# Mutating a minibinder against a FecR domain protein

The target is a FecR protein domain-containing protein from Roseobacteraceae.

Target sequence: MSLKQAIAIVVMTTMPSVVTAQAVGEALDVEQTATITRDGQENALQQGQSINLGDVIRTGSSGQVQLRFRDETKIAIGSSSELVIETILFDSSDTASNFTVNAVQGAFRFFSGNSDKSAYAIRTPNATMGIRGTVFDFTVSP

Starting binder: EVIIEINFNDDDDDDEYFELKIKTGKRRYRFVAPKSKDPRLRRYNFYKMKKQLQDVLDELKKKGLIDFDIFLPPEDDDD

The two are predicted to dock like this:
Amino acid sequence: MSLKQAIAIVVMTTMPSVVTAQAVGEALDVEQTATITRDGQENALQQGQSINLGDVIRTGSSGQVQLRFRDETKIAIGSSSELVIETILFDSSDTASNFTVNAVQGAFRFFSGNSDKSAYAIRTPNATMGIRGTVFDFTVSP
Amino acid sequence: EVIIEINFNDDDDDDEYFELKIKTGKRRYRFVAPKSKDPRLRRYNFYKMKKQLQDVLDELKKKGLIDFDIFLPPEDDDD
């Protein structure tokens, strides 16, 4: 705490920007087993938990998850599934200019929210799909 | 890498359509549901359009070009 009087600086410079933890969404409903991997640490996903970029959501054979994002997009994740929150760039109006998720395997339902329909993309191991203007279900079998 | 783009157009003044773009082979498909004043015919046209799109996607899956299946919901009857 040298001459810096870190009191003010530490509070502002403890890398709160590193927390970058402005959540992009939250887990509305969780049926176990469901996990979230963040920064290499895997933990049980909890209802109400904030969802950040880079998070990996996995469900077991009995698990189900429903996510809601800041633009009101909803993603239902069925059993035996894996979803990566890849890129979601919100502007000041809580709409995304880019909403990209990586559906690695499993079953999903996608409800686009208030963002421009062209902002949404779903990546899979072998393909990228952009579905605009409708609600849909899909399964990924790599 | 296969890139699939599916755009649904639902402008009130135009026919509804799905446009499917496939990067490999540079193929473009347009599946159209003609507009109609008869709501039963509109629903049938939409169903037929959707089935045509899904048939193409099913073929791509059989050829191993994509690794997903899509299930599009029926057109909402609630007006």

All structures and binding changes described here are computed predictions, not measurements.

## 1. What happens to predicted binding if the binder takes D67T, F68L and P74E?

It improves, and this becomes the working design. T67 keeps a backbone hydrogen bond to the target's S141 but gives up bonds to T124 and N126. L68 stays against the target's M129, trading A127 and V140 for F138, while E74 makes no lasting contact. The binder's V2, I4 and I6 gain hydrophobic contacts, so the interface may settle more snugly, though no single mutation can be credited.

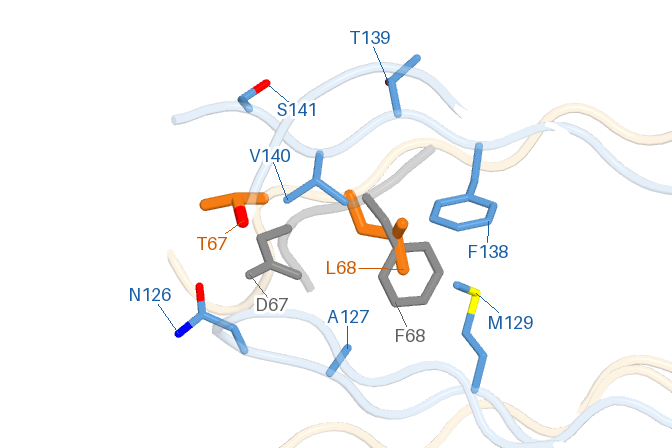
D67T and F68L near the target's M129, F138 and S141, with old side chains gray, new ones orange and target residues blue. Throughout, dashed lines are the polar contacts of just the one model drawn; some don't hold up in repeat predictions, and the text doesn't count them.

## 2. Is the F8Y, L20V variant predicted to be a poorer binder than the working design?

No, a better one, and both mutations carry forward. Y8 keeps its backbone bond to the target's R132 and extends its contact from G133 to T134. V20, like the leucine before it, has no regular partner on the target. The tyrosine's added reach may help, but it is not tested alone.

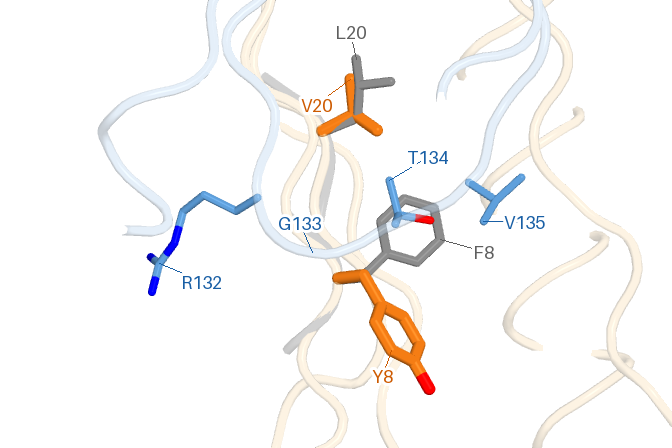
F8Y and L20V, with the target's R132 to V135.

## 3. If built, would the I3S, E5T, I6L variant beat the working design?

Probably not; they are predicted to be even, so the working design stays. Binder position 3 only grazes the target's T128 either way, and T5 now rests against R132. L6 preserves isoleucine's backbone bonds and its contacts with the target's I131 and F136, as suits a hydrophobic residue of equal size.

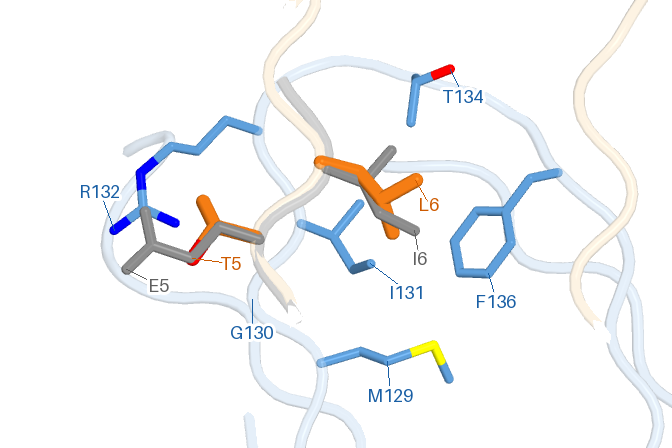
I6L and E5T, with the target's I131, R132 and F136.

## 4. Do I6Q and P73F make the modelled binder stickier?

No, far less sticky. Q6 loses the target's I131 and F136, along with the backbone bond to R132. F73, in a binder loop, spreads from the target's F136 to V135 and D137. A polar amide on a hydrophobic patch is the likelier problem, though the bulky ring may contribute.

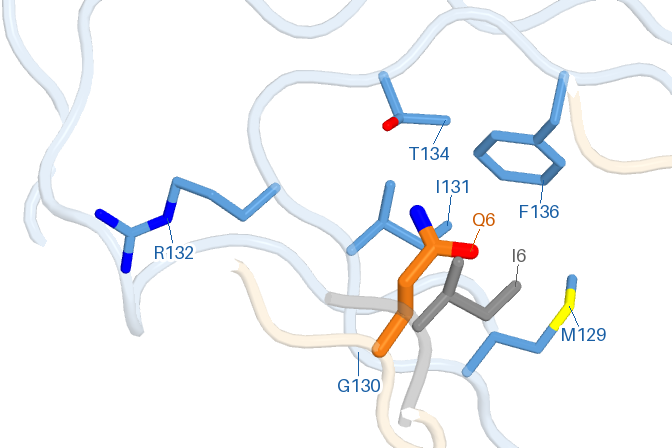
I6Q, with the target's I131, R132, T134 and F136.

## 5. May I ask whether V2L, I4L and L65P are bad news for predicted binding?

Yes, very bad news: the binder can no longer be placed reliably. In the working design, V2 and I4 pair through their backbones with the target's strand and touch A127 and M129, while L65 only brushes N126. Leucine might fit the strand poorly, or proline might distort the binder's loop.

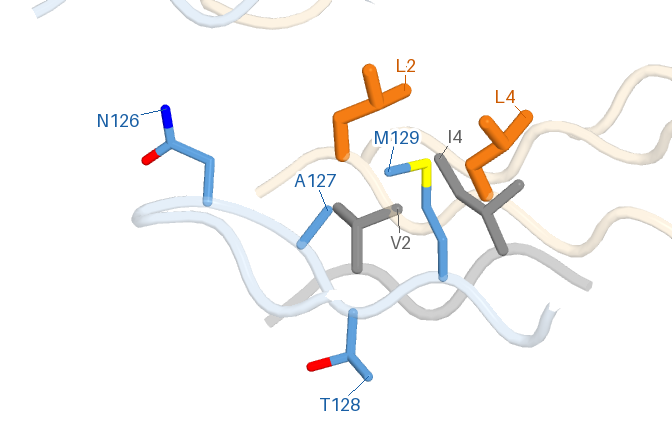
V2L and I4L, with the target's N126 to M129.

## 6. How do I4L and Y8Q rate in the prediction: helpful, harmful or neutral?

Neutral, so neither is kept. L4 retains the backbone bonds and the contact with the target's M129, which points suspicion in design 5 toward V2L or L65P. Q8 loses the target's G133 but hydrogen-bonds to T134, so an aromatic ring appears optional there.

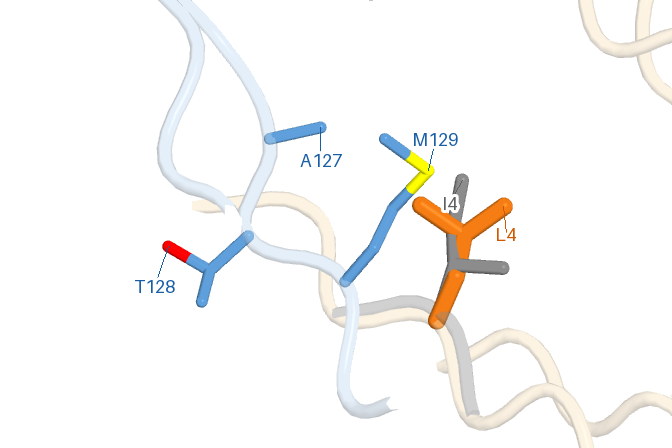
I4L, with the target's A127, T128 and M129.

## 7. What happens to computed binding with I66S and L68H?

It gets much weaker, and no dependable binding arrangement emerges. The binder's I66 only skims the target, but L68 lies against its M129 and F138. A polar histidine probably suits that greasy surface badly, although losing I66 could also unsettle the binder.

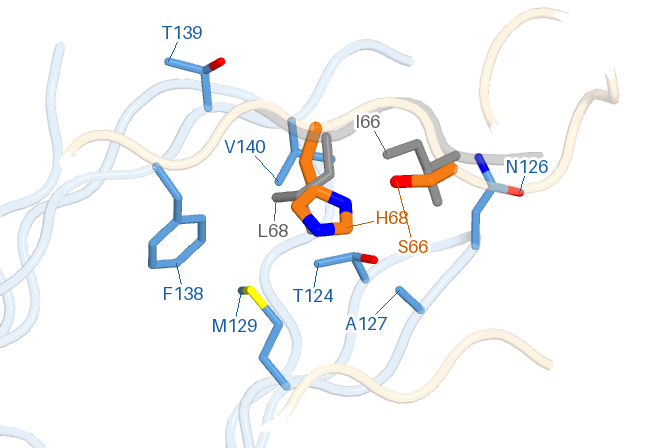
L68H and I66S, with the target's N126, A127, M129 and F138.

## 8. Is the L68Q, D69F variant expected to be a poorer binder than the working design?

Yes, far poorer, again with no reliable placement. D69F removes a side chain that hydrogen-bonds to the target's T139. L68Q is another polar replacement facing its M129 and F138, strengthening the inference that binder position 68 needs to be hydrophobic.

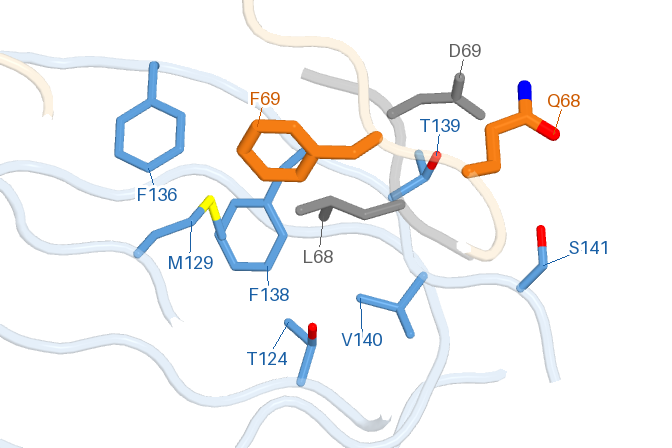
L68Q and D69F, laid onto the earlier design's pose, with the target's M129, F138 and T139.

## 9. Would a binder built with I4V and L72V outdo the working design?

Probably not; it is predicted to fall far short. V4 keeps its backbone bonds and the target's M129, while V72 loses a faint contact with F136. The binder's I70 also leaves F136, and D69 loses its side-chain bond to T139. Smaller side chains may loosen the packing, but these contacts do not fully explain so large a drop.

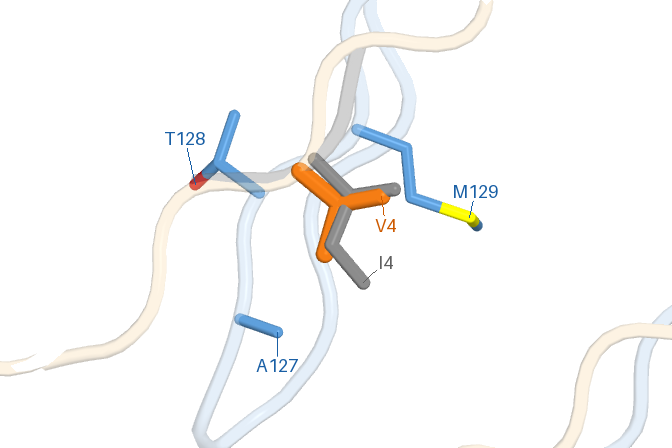
I4V, with the target's A127, T128 and M129.

## 10. Are I6V and F18M predicted to make the binder stickier?

No, less sticky. V6 holds both backbone bonds but no longer reaches the target's I131 and F136, suggesting that hydrophobicity is not enough without length. M18, on the binder's second strand, also loses phenylalanine's contact with the target's T134.

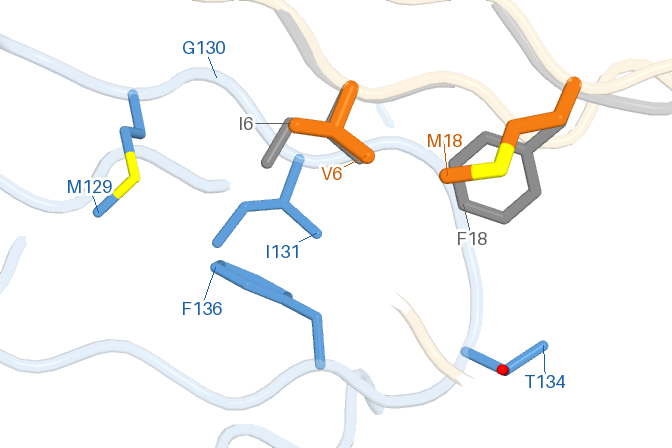
I6V and F18M, with the target's I131, T134 and F136.

## 11. Might I ask whether Y8Q, F18K and F71Y are bad news for modelled binding?

They are neither good nor bad, and are not adopted. Q8 keeps only its backbone bond, and K18 leaves the target's T134. Y71 lies against the target's D137 just as phenylalanine does. Since the F18 contact seems dispensable, I6V looks the likelier cause of the loss in design 10.

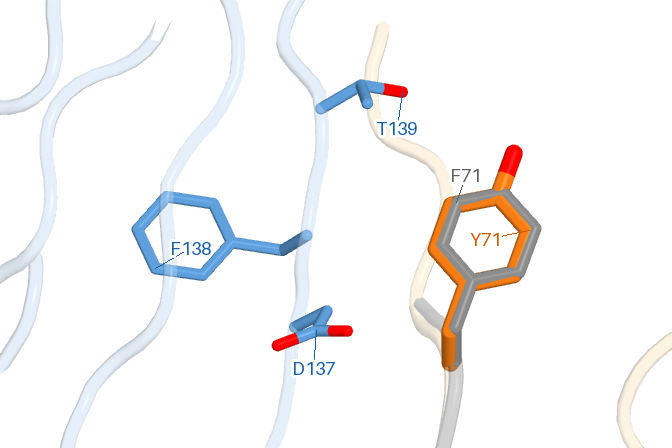
F71Y, with the target's D137, F138 and T139.

## 12. Are L65Y and P73N predicted to help, hurt or be neutral?

Neutral, leaving the working design unchanged. Y65 is as marginal at the target's N126 as leucine is. N73 trades proline's contact with the target's F136 for light touches on R109 and V135 to D137, apparently an even exchange.

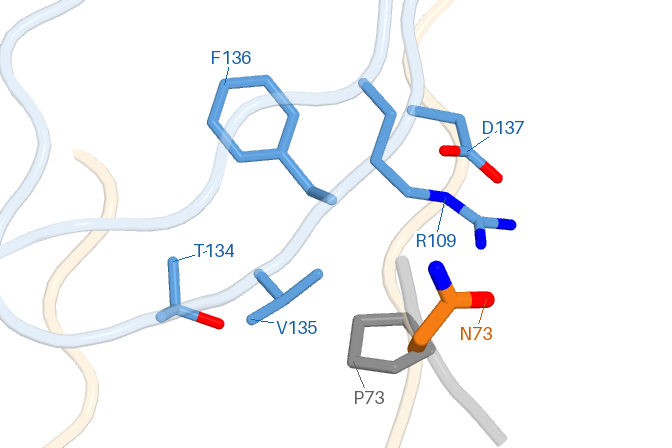
P73N, with the target's R109, V135, F136 and D137.

## 13. What happens to predicted binding if we go with F18Y and Q54K?

It stays roughly the same, and neither is retained. Y18 hydrogen-bonds to the target's T134 in place of a packing contact, while position 54, in the binder's helix, stays off the interface. An added hydrogen bond need not pay, since water can satisfy the same groups.

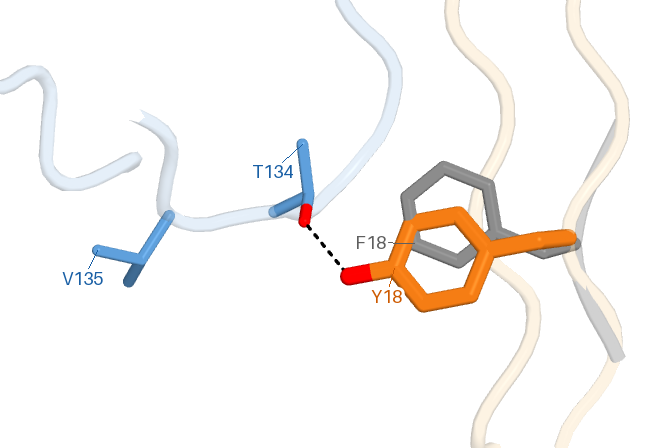
F18Y, with the target's T134 and V135.

## 14. Is the E1R, F71Q variant a poorer binder in the prediction?

Yes, poorer. R1 loses glutamate's hydrogen bond to the target's T128. Q71 keeps the backbone bond to the target's D137 but loses the side-chain contact, and the binder's I6 slips off I131. Design 6 loses the same T128 bond at no evident cost, so the missing ring may matter more.

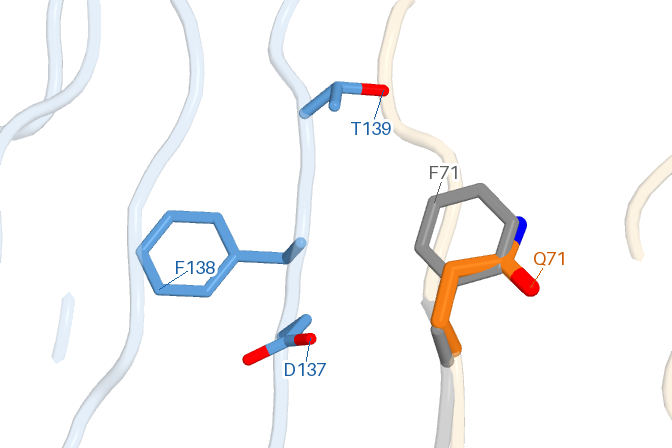
F71Q, with the target's D137, F138 and T139.

## 15. If made, would the E1Y, I6T variant beat the working design?

Probably not; it is expected to fall well behind. Y1 also lacks the bond to the target's T128. T6 loses the target's I131 and F136, and both it and Y8 lose their backbone bonds to R132. Short and polar, threonine seems to combine the drawbacks of valine and glutamine here.

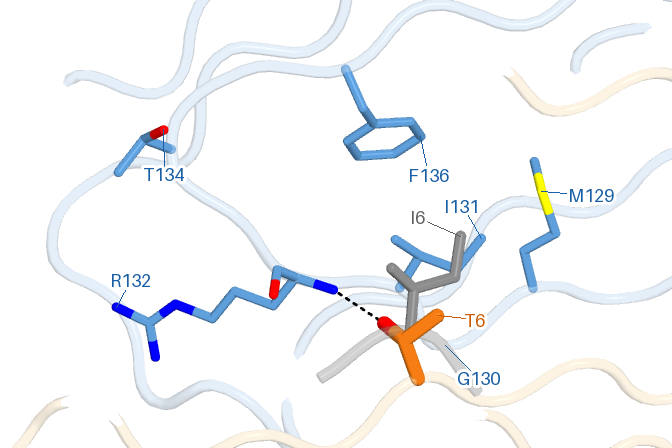
I6T, with the target's I131, R132 and F136.

## 16. Do D14Y and P73I make the binder stickier in the prediction?

Yes, and this becomes the working design. I73 keeps the target's F136 and adds V135 and R109, while the binder's E75 gains a hydrogen bond to T134. Loop position 14 has no consistent contact before or after. Isoleucine's broader hydrophobic contact is the plausible cause, though D14Y could act indirectly.

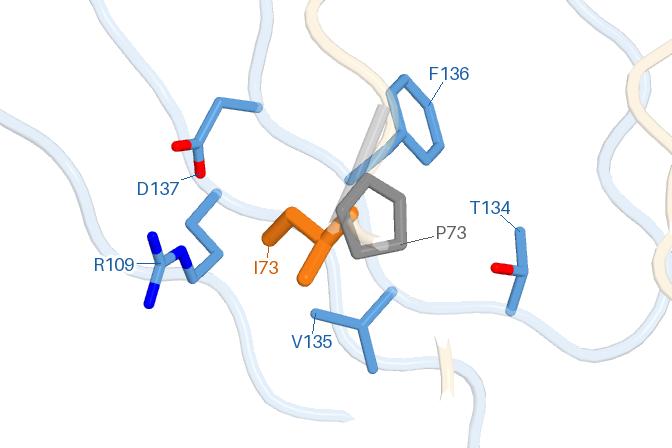
P73I, with the target's R109, T134, V135 and F136.

## 17. Could I ask whether V2Q and N7W are bad news for computed binding?

Yes, very bad news, and the binder shifts on the target. Q2 loses valine's backbone bonds to the target's N126 and T128 and its contact with A127. W7 touches the target's G130 and R132 but drops asparagine's hydrogen bond to R132. The binder's I4 also loses M129 and its bond to G130, suggesting that the strand pairing is coming apart.

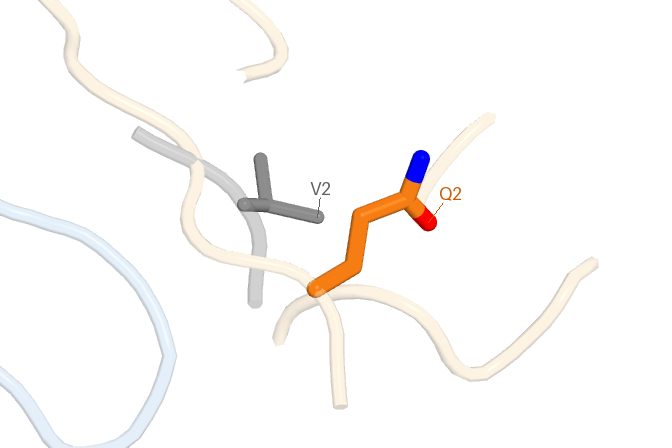
V2Q, with the old binder laid onto the new pose and no target residue close enough to draw.

## What does this target want from a binder?

Design 16 is the best overall, with far better predicted binding than the start. It carries F8Y, D14Y, L20V, D67T, F68L, P73I and P74E.

Final binder: EVIIEINYNDDDDYDEYFEVKIKTGKRRYRFVAPKSKDPRLRRYNFYKMKKQLQDVLDELKKKGLITLDIFLIEEDDDD

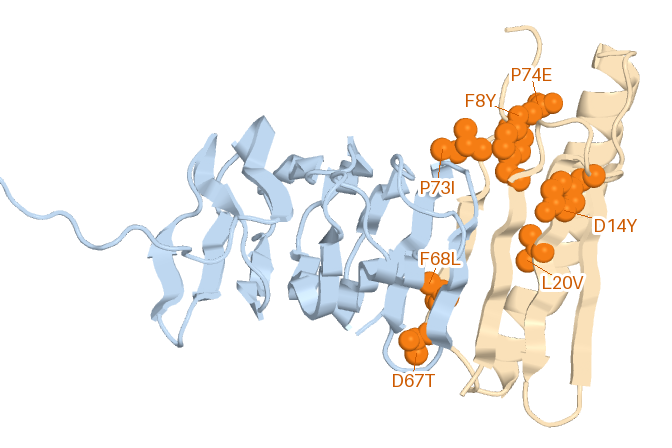
The final complex, with the target pale blue, the binder pale orange and side chains that differ from the start as orange spheres.

The predictions favor two lines of backbone hydrogen bonds. Binder residues 2, 4, 6 and 8 pair with the target's N126 to R132, and residues 67, 69 and 71 pair with its S141, T139 and D137.

They also favor hydrophobic side chains over the target's A127, M129, I131, F136 and F138: valine at binder position 2, isoleucine or leucine at 4 and 6, leucine at 68 and isoleucine at 70. An aromatic ring at 71 and isoleucine at 73 appear to suit the neighboring surface. Binder positions 8 and 18, near the target's T134, tolerate varied side chains.

The predictions argue against polar residues at binder positions 2, 6 and 68, shorter ones at 6 and possibly 4, and losing the ring at 71. Because every design changes several residues at once, these preferences remain inferences.